Antibody variants against an HMA domain-containing protein

The target is an HMA domain-containing protein from Alphaproteobacteria.

Target sequence: MKKFKNAILMTTLLIGLSLTSNMAFANTPSQALVTVNGLVCDFCARALDKVFTKQEAVEDIDVNLDTKLITIDFKPEQSLEEEKIKELITDSGYDVVDVEFKE

Starting antibody Fv, with each chain numbered sequentially: VH: EVQLVQSGAEVKKPGDSLKISCKGSGYSFITHIIGWVRQKPGKGLEWMGIIKPIRDETRYSPSSLGQVSISVDKSISTAYLQWSSLKASDTAMYYCARLERPPGSSNPGYTMDYWGQGTLVTVSS VL: QSVLTQPPSVSAAPGQKVTISCSGSNSNIGRNGVSWYQQLPETAPKLLIYENNQRPSGIPDRFSGSKSGTSATLGITGLQTGDEADYYCGTSGKSRYENVFGTGTKVTVL

In silico complex, binder last:
Amino acid sequence: MKKFKNAILMTTLLIGLSLTSNMAFANTPSQALVTVNGLVCDFCARALDKVFTKQEAVEDIDVNLDTKLITIDFKPEQSLEEEKIKELITDSGYDVVDVEFKE
Amino acid sequence: EVQLVQSGAEVKKPGDSLKISCKGSGYSFITHIIGWVRQKPGKGLEWMGIIKPIRDETRYSPSSLGQVSISVDKSISTAYLQWSSLKASDTAMYYCARLERPPGSSNPGYTMDYWGQGTLVTVSS
Amino acid sequence: QSVLTQPPSVSAAPGQKVTISCSGSNSNIGRNGVSWYQQLPETAPKLLIYENNQRPSGIPDRFSGSKSGTSATLGITGLQTGDEADYYCGTSGKSRYENVFGTGTKVTVL
Repeated sequence: MKKFKNAILMTTLLIGLSLTSNMAFANTPSQALVTVNGLVCDFCARALDKVFTKQEAVEDIDVNLDTKLITIDFKPEQSLEEEKIKELITDSGYDVVDVEFKE
Repeated sequence: EVQLVQSGAEVKKPGDSLKISCKGSGYSFITHIIGWVRQKPGKGLEWMGIIKPIRDETRYSPSSLGQVSISVDKSISTAYLQWSSLKASDTAMYYCARLERPPGSSNPGYTMDYWGQGTLVTVSS
Repeated sequence: QSVLTQPPSVSAAPGQKVTISCSGSNSNIGRNGVSWYQQLPETAPKLLIYENNQRPSGIPDRFSGSKSGTSATLGITGLQTGDEADYYCGTSGKSRYENVFGTGTKVTVL
């Protein structure tokens, strides 16, 4: 679930006060699962590992060359947007097949 | 076809050094964590530590920290468990295991999906 | 160091069902998937169940798992003499890199 509720805080009619102070944080995903093409070598996996571990929101990453699955774990109440994830992977020379966020 | 093959049994004396090995094959070695598990005679399984080969990153259990060293040689897909000075209480079966993040899992933890055959280490005077 | 609690032993006649409990805490079972391992006599452990209730390829469906809160259960139906083994639950601790095993349960076929 993406961060779609952040724009309406504070300034509009007070009817929205039914939501708690952590409403956006409750919808923040804890993990992204990315399926890729072209992930076939050890140095490729090392490159992706380095790219994602530099991101402040990322707690850890698991690059699996056998399943072609990248698992990205986010720090509490943080995440990366799908477009940023796709950008980092495609800039590394791989095709993104699918991105699935988990809570 | 995934295999973890460990070095042979060892009979040692207190104070000896020892390095045992675990060679992985049939999978991408650098993208899987290797763990070491100890089983003392008649006792249960006890986690000792892990290494993440892609970053040479180790973690140790409290009882293993400062007592053993875990390392890898990526060029030959081999993990090691090493003592500088063995004690009689180190007598145990030692297993290596591959840690895997199950596909589609939303849980942060790992599963030990393949295990080596074990290396029996006997330390006696 | 954390430990998951299991009964020391369970037993039943061939064809019957046994269950093995595994008790942990919010920091391990409560937040992580649970695995079960079978250790046949004189052999290395083998993965039986992962992610609470999933079976690896080659594990028959008479092995089942479940998790509720901070506890997990392994079920073995149609008990066979070849099932005599030690069974361990396992999960991660506070850190995903920490691994926690149960105390182990010996299954005896009468």

Every structure and effect described here comes from a computational prediction, and real binding may differ.

1. We begin in CDR-H3 with heavy-chain Arg101→Leu and Pro108→Arg. Arg101 forms a salt bridge with the target's Asp73, while Pro108 has no steady target contact. This variant ranks better and becomes the parent, the design that later mutations build on. Leu101 packs against the target's Asp62 and Thr71, and Arg108 lies against Gln31 and Asp73. The loop probably benefits from covering more of these strands while keeping a positive charge near Asp73.

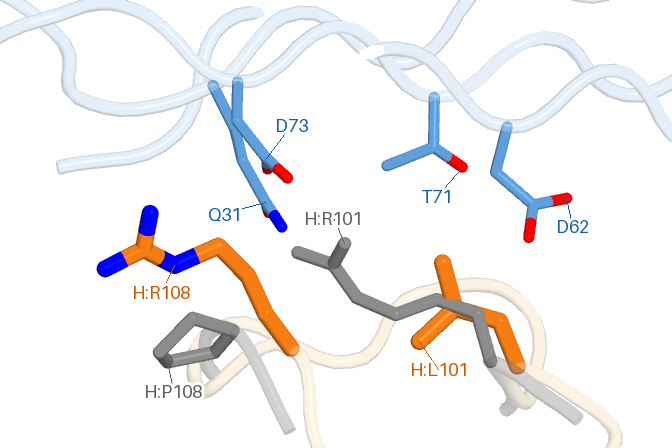
Heavy-chain Arg101→Leu and Pro108→Arg near target Gln31, Asp62, Thr71 and Asp73, with old side chains gray, new ones orange and target residues blue. Throughout, dashed lines are the polar contacts of just the one model drawn; the text counts only contacts that most of the models share.

2. Next come heavy-chain Ser28→Ala and light-chain Arg96→Gln. The backbone of Ser28, in CDR-H1, hydrogen-bonds to the target's Asp66, and Arg96, in CDR-L3, pairs with its Asp73. The predicted effect is strongly negative, so the parent stays. No reliable complex emerges. Alanine could keep a backbone bond and glutamine cannot keep a salt bridge, but the two effects are not separated here.

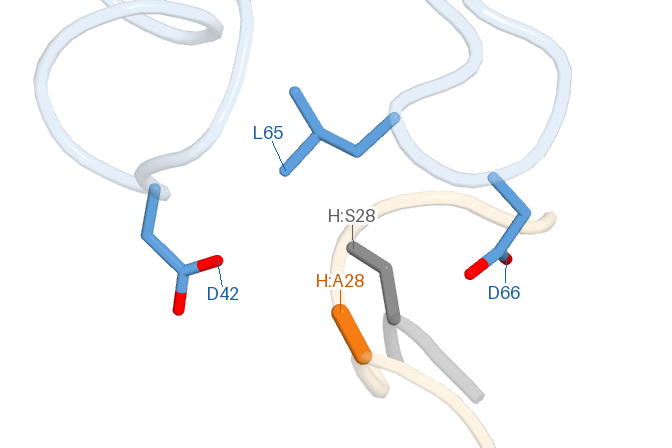
Heavy-chain Ser28→Ala, overlaid on the parent's pose, near target Asp42, Leu65 and Asp66.

3. Now we take heavy-chain Ile30→Asn, Gly104→Leu and Ser106→Asn. Ile30 rests on the target's helix at Asp42 and Arg46, Gly104 grazes its Leu33 and Lys102, and Ser106 grazes Gln31. The variant ranks far worse and is dropped. Its placement on the target is uncertain. Polar asparagine may pack poorly at position 30, or replacing glycine may restrict the shape of CDR-H3.

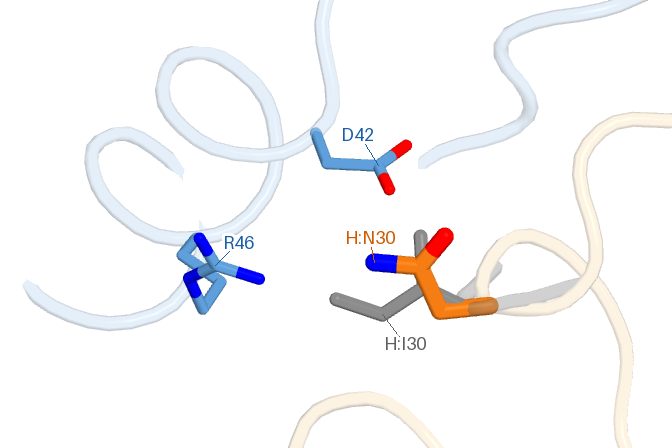
Heavy-chain Ile30→Asn, overlaid on the parent's pose, beside target Asp42 and Arg46.

4. Heavy-chain Ile54→Trp is paired with light-chain Arg96→Leu. Ile54, in CDR-H2, sits against the target's helix at Ala45, Arg46 and Asp49, and Arg96 bridges to Asp73. This pair also ranks far worse, and we keep the parent. With no dependable pose, we can only suspect that tryptophan crowds the helix or that leucine suits the acidic surface poorly.

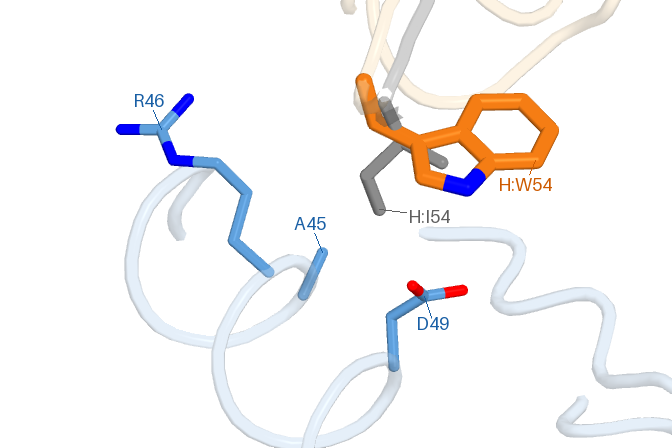
Heavy-chain Ile54→Trp, overlaid on the parent's pose, beside target Ala45, Arg46 and Asp49.

5. In CDR-H1 we have heavy-chain Ser28→Leu, Ile30→Leu and Thr31→Ser. Ser28 bonds through its backbone to the target's Asp66, Ile30 touches Asp42 and Arg46, and Thr31 touches Val63 and Leu65. The predicted effect is positive, and all three carry forward. Leu28 keeps the backbone bond and packs on the target's Val40, Leu65 and Asp66. Leu30 stays on Asp42, while Ser31 contacts Asn64 and bonds to the backbone of Leu65. Heavy-chain His32, Arg55 and Tyr110 gain contacts too. Better cover of the hydrophobic Val40 and Leu65 plausibly contributes.

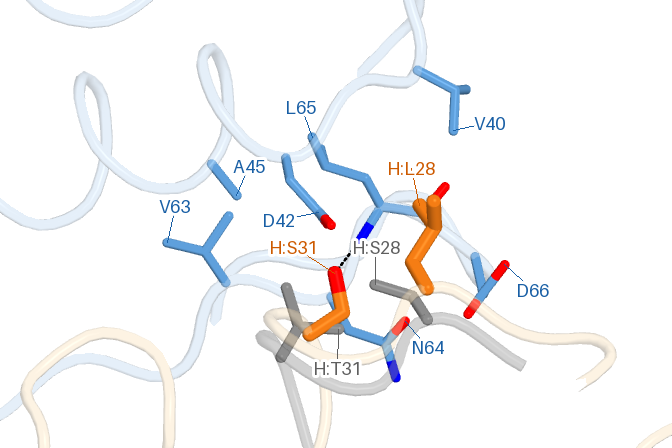
Heavy-chain Ser28→Leu and Thr31→Ser near target Val40, Val63, Asn64, Leu65 and Asp66.

6. Consider heavy-chain Phe29→Gly with Arg55→Lys. Phe29 only brushes the target's Asp42. Arg55, in CDR-H2, forms salt bridges with its Asp49 and Asp60 and bonds to the backbone of Ile61. The result ranks far worse and is set aside. The model finds no convincing arrangement. Lysine preserves the charge, and a phenylalanine at position 29 commonly supports CDR-H1 from within, so glycine may loosen that loop.

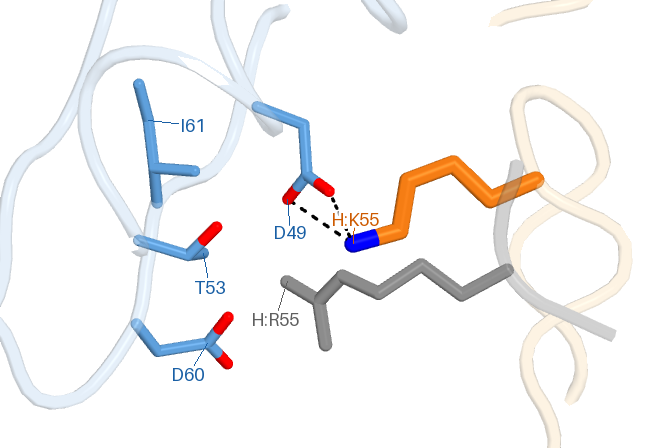
Heavy-chain Arg55→Lys near target Asp49, Thr53, Asp60 and Ile61.

7. We turn to heavy-chain Leu30→Phe and Pro103→Tyr. Leu30 packs on the target's Asp42, and Pro103, in CDR-H3, hardly reaches its Leu69. This variant ranks better and takes over as the parent. Phe30 spreads across the target's Cys41, Asp42 and Leu65. Tyr103 covers its Leu33 and Leu69 and also hydrogen-bonds to heavy-chain Glu100. The added packing from the two rings seems to outweigh a lost salt bridge between heavy-chain Lys52 and target Asp60.

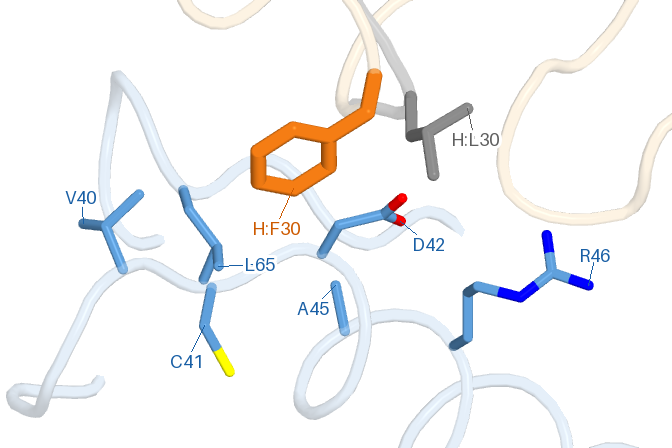
Heavy-chain Leu30→Phe among target Val40, Cys41, Asp42 and Leu65.

8. Here the mutations are heavy-chain Ile33→Trp, Ile54→Leu and Glu57→Asp. Neither Ile33 nor Glu57 touches the target steadily. Ile54 packs on its Ala45, Arg46 and Asp49, with a backbone hydrogen bond to Arg46. The predicted effect is strongly negative, leaving the parent in place. No trustworthy pose remains. Position 54 may be sensitive to shape, but a bulky tryptophan at 33 could equally disturb the neighboring loops.

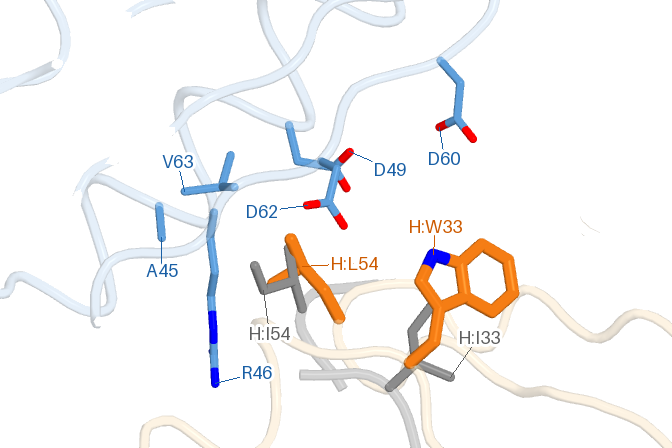
Heavy-chain Ile54→Leu and Ile33→Trp near target Ala45, Arg46, Asp49, Asp60 and Asp62.

9. Next are heavy-chain Phe30→Leu and Tyr103→Phe. Phe30 covers the target's Cys41, Asp42 and Leu65, while Tyr103 contacts its Leu33 and Leu69 and bonds to heavy-chain Glu100. The variant ranks worse and is not kept. Leu30 touches only the target's Asp42 and Arg46. Phe103 keeps Leu69 but loses Leu33, and it has no hydroxyl for the internal bond. Reduced packing is a likely cause, and the return of the salt bridge from heavy-chain Lys52 to target Asp60 does not compensate.

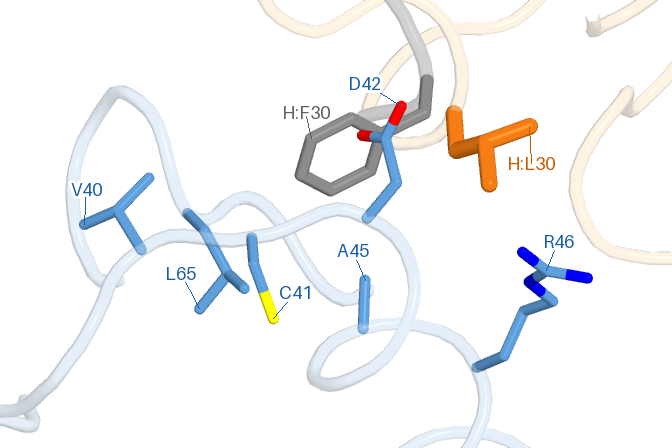
Heavy-chain Phe30→Leu near target Cys41, Asp42, Arg46 and Leu65.

10. Now come heavy-chain Leu28→Ile, Leu101→Lys and Tyr103→Arg. Leu28 sits on the target's Val40, Leu65 and Asp66, Leu101 on Asp62 and Thr71, and Tyr103 on Leu33 and Leu69. Together they rank better, giving a new parent. Ile28 keeps the same contacts. Lys101 retains the packing and adds a salt bridge to the target's Asp73, as its long chain and charged tip allow. Arg103 stays on Leu69 and pairs with heavy-chain Glu100. Extra positive charge probably suits this acidic face, though no single mutation can take the credit.

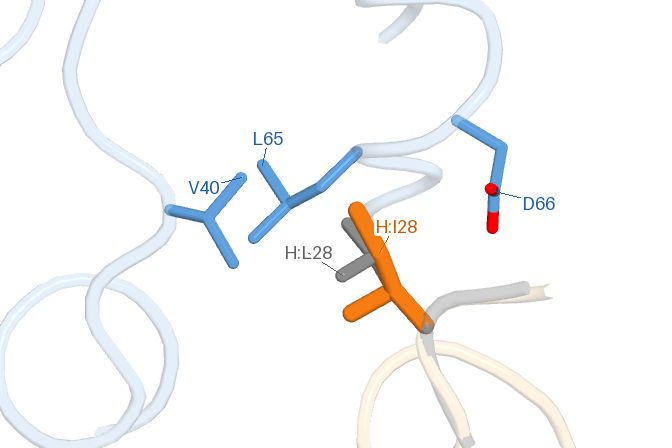
Heavy-chain Leu28→Ile beside target Val40, Leu65 and Asp66.

11. Take heavy-chain Phe30→Trp with Arg103→Ser. Phe30 now lies against the target's Val40, Cys41, Asp42 and Leu65. Arg103 rests on its Leu69 and pairs with heavy-chain Glu100. The predicted effect is strongly negative, and the parent stands. Trp30 keeps those contacts and even reaches Ala45, whereas Ser103 loses the internal salt bridge and only skims Leu69. These contacts do not clearly explain so large a drop.

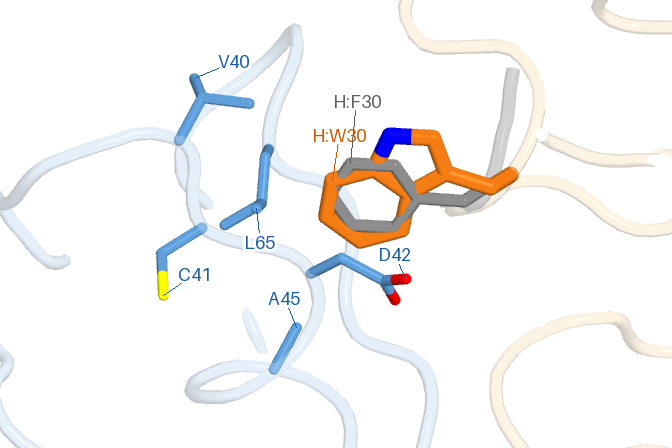
Heavy-chain Phe30→Trp among target Val40, Cys41, Asp42, Ala45 and Leu65.

12. Heavy-chain Phe30→Trp appears again, with Ser31→Asp and Arg55→Ser. Phe30 occupies the target's patch around Cys41 and Leu65, Ser31 bonds to the backbone of Val63 and Leu65, and Arg55 pairs with Asp49. We discard this variant, which ranks far worse. Its docking is unresolved. Tryptophan may be oversized, and aspartate brings negative charge to an already acidic surface while being unable to donate serine's side-chain hydrogen bond.

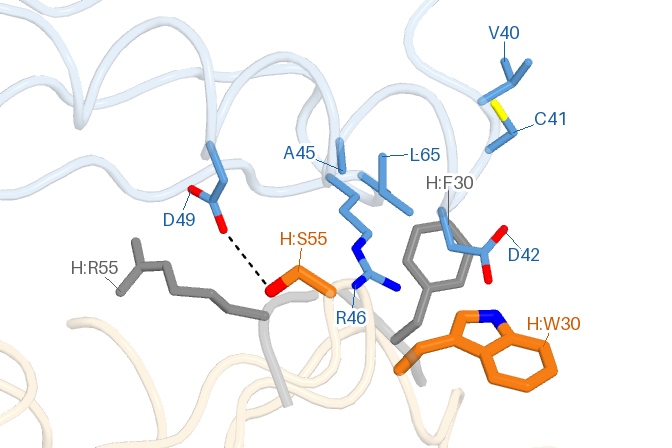
Heavy-chain Phe30→Trp and Arg55→Ser near target Cys41, Asp42, Arg46, Asp49 and Leu65.

13. In CDR-H3 we have heavy-chain Lys101→Thr and Ser105→Asn. Lys101 packs on the target's Asp62 and Thr71 and bridges to Asp73, and the backbone of Ser105 bonds to Gln31. The pair ranks far worse, so nothing carries forward. The model cannot place the antibody reliably. Threonine offers neither lysine's charge nor the reach of the earlier leucine, which may matter, although Asn105 could contribute.

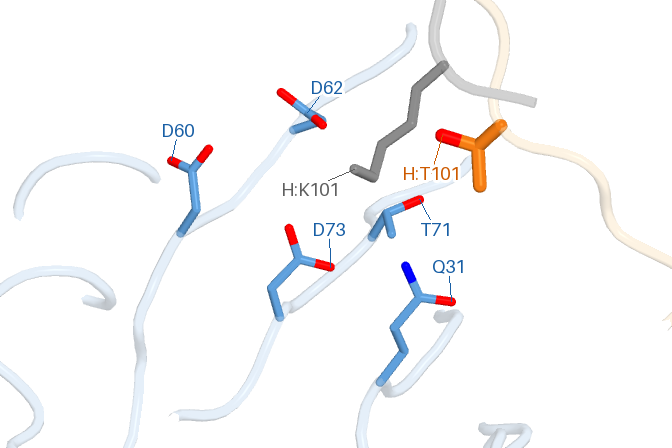
Heavy-chain Lys101→Thr near target Asp62, Thr71 and Asp73.

14. The same loop receives heavy-chain Ser105→Glu, Arg108→Phe and Tyr110→Phe. Ser105 bonds to the target's Gln31, Arg108 pairs with Glu59, and Tyr110 hydrogen-bonds to Asp60 and Asp62 while packing on the latter. Here the predicted effect is strongly negative, and we retain the parent. No clear binding mode survives. Adding an acid while removing a positive charge and a hydroxyl probably spoils the match to the target's carboxylates.

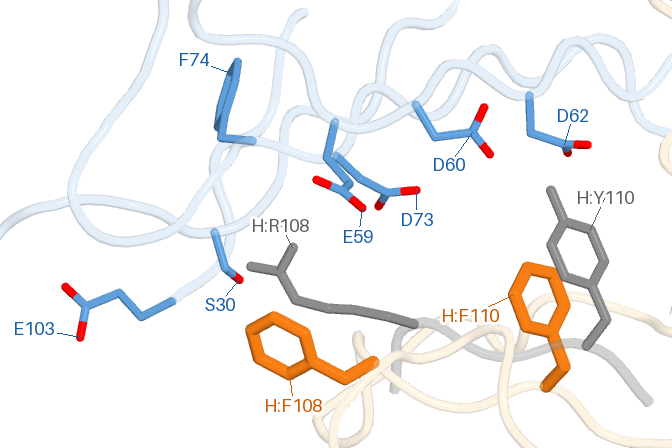
Heavy-chain Arg108→Phe and Tyr110→Phe near target Glu59, Asp60, Asp62 and Asp73.

15. Next we combine heavy-chain Ile28→Val, Arg103→Tyr and Tyr110→Asn. Ile28 contacts the target's Val40, Leu65 and Asp66, Arg103 touches Leu69, and Tyr110 bonds to Asp60 and Asp62. This combination ranks far worse and is dropped. Its pose is unreliable. An earlier parent carried Tyr103, so suspicion falls more on the shorter side chains at 28 and 110, which may not reach their partners.

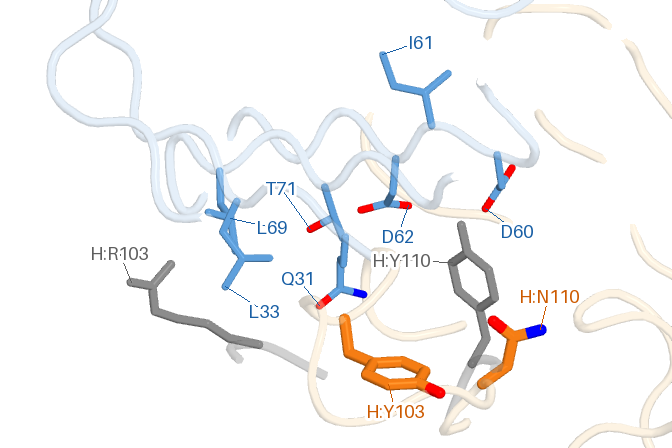
Heavy-chain Arg103→Tyr and Tyr110→Asn, overlaid on the parent's pose, near target Leu33, Asp60, Asp62 and Leu69.

16. Consider heavy-chain Ser31→Tyr, Arg55→Thr and Arg108→His. Ser31 lies close to the target's backbone at Val63 and Leu65, Arg55 pairs with Asp49, and Arg108 with Glu59. The parent remains, because this variant ranks far worse. There is no credible complex to inspect. Tyrosine may not fit in serine's space, and the mostly neutral histidine is a weak substitute for arginine, but the cause stays open.

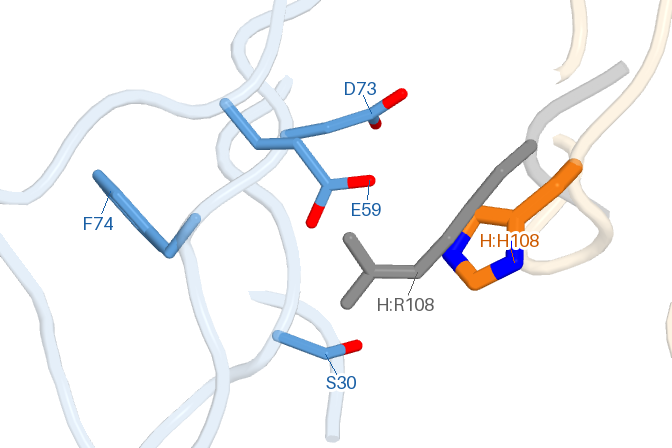
Heavy-chain Arg108→His, overlaid on the parent's pose, near target Ser30, Glu59, Asp73 and Phe74.

17. Heavy-chain Arg103→Gly and Ser105→Thr come with light-chain Arg96→Ser. Arg103 touches the target's Leu69, Ser105 bonds to Gln31, and Arg96 forms salt bridges with Glu59, Asp60 and Asp73. The ranking is essentially unchanged, and we stay with the parent. All three new residues make only faint contact. However, heavy-chain Arg108 now pairs with the target's Asp73, and light-chain Arg31 with Glu59, so neighboring arginines appear to compensate. Arg96 is therefore dispensable in this setting, and the tolerance of Gly103 points toward Trp30 as the trouble in variant 11.

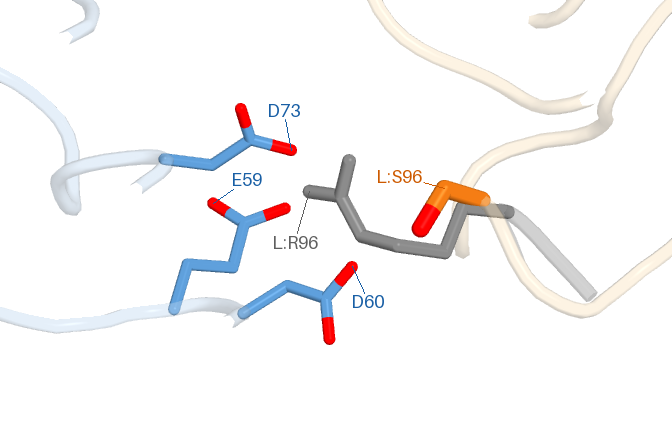
Light-chain Arg96→Ser near target Glu59, Asp60 and Asp73.

18. Now take heavy-chain Tyr27→Phe and Arg55→Thr. Tyr27, in CDR-H1, brushes the target's Asp66, and Arg55 forms a salt bridge with its Asp49. The predicted effect is positive, and both mutations are kept. Phe27 remains peripheral, while Thr55 packs on Asp49 without the salt bridge. Heavy-chain Lys74 gains packing on the target's Asp42, and light-chain Tyr97 on Asp60. Heavy-chain Lys52 already pairs with Asp49, which may make Arg55 redundant, though the contacts do not fully explain the gain. Thr55 was also in variant 16, suggesting that its companions caused that loss.

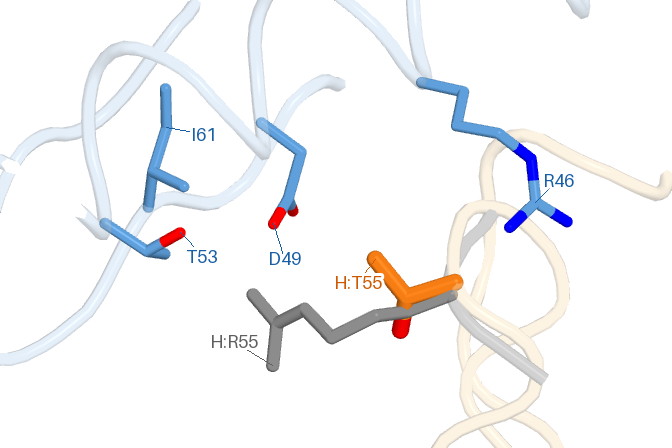
Heavy-chain Arg55→Thr near target Arg46, Asp49, Thr53 and Ile61.

Variant 18 is the best design overall. It ranks far better than the start, and its interface is predicted with confidence. It carries heavy-chain Tyr27→Phe, Ser28→Ile, Ile30→Phe, Thr31→Ser, Arg55→Thr, Arg101→Lys, Pro103→Arg and Pro108→Arg, with the light chain unchanged.

Final sequence: VH: EVQLVQSGAEVKKPGDSLKISCKGSGFIFFSHIIGWVRQKPGKGLEWMGIIKPITDETRYSPSSLGQVSISVDKSISTAYLQWSSLKASDTAMYYCARLEKPRGSSNRGYTMDYWGQGTLVTVSS VL: QSVLTQPPSVSAAPGQKVTISCSGSNSNIGRNGVSWYQQLPETAPKLLIYENNQRPSGIPDRFSGSKSGTSATLGITGLQTGDEADYYCGTSGKSRYENVFGTGTKVTVL

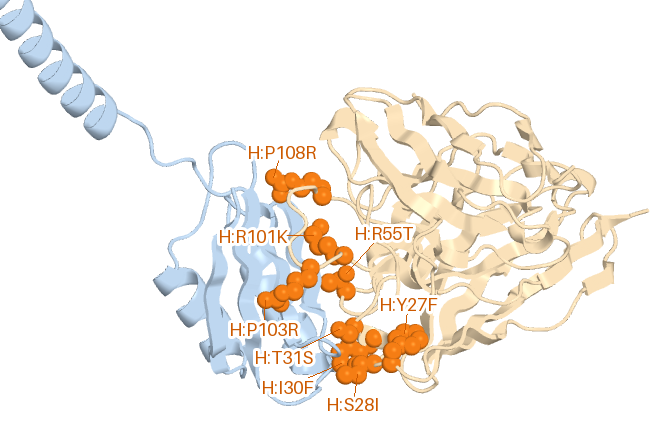
The whole final complex, with the target pale blue, the antibody pale orange and the side chains that differ from the start as orange spheres.

So what does this target want? Around its Val40, Cys41 and Leu65, the predictions favor fitted hydrophobic side chains: isoleucine or leucine at heavy-chain 28 and phenylalanine at 30. Beside them, a small serine at 31 bonds to the target's backbone, and His32 bonds to its Asp66. Against the target's helix, they favor keeping heavy-chain Ile54, with Lys52 pairing with Asp49 and Asp60, Asp56 pairing with Arg46, and threonine sufficing at 55.

Across the target's acidic stretch of Glu59, Asp60, Asp62 and Asp73, the predictions favor long, positively charged side chains and hydrogen-bond donors. These are heavy-chain Lys101, Arg108 and Tyr110, supported by light-chain Tyr97 and the more replaceable Arg96. Heavy-chain position 103, over the target's Leu69, accepts varied chemistry.

The predictions disfavor variants with tryptophan at heavy-chain 30, 33 or 54, glycine at 29, tyrosine at 31, new acids at 31 or 105, or the loss of Arg108 or Tyr110. Because each of these came with other mutations, they are cautions rather than isolated effects.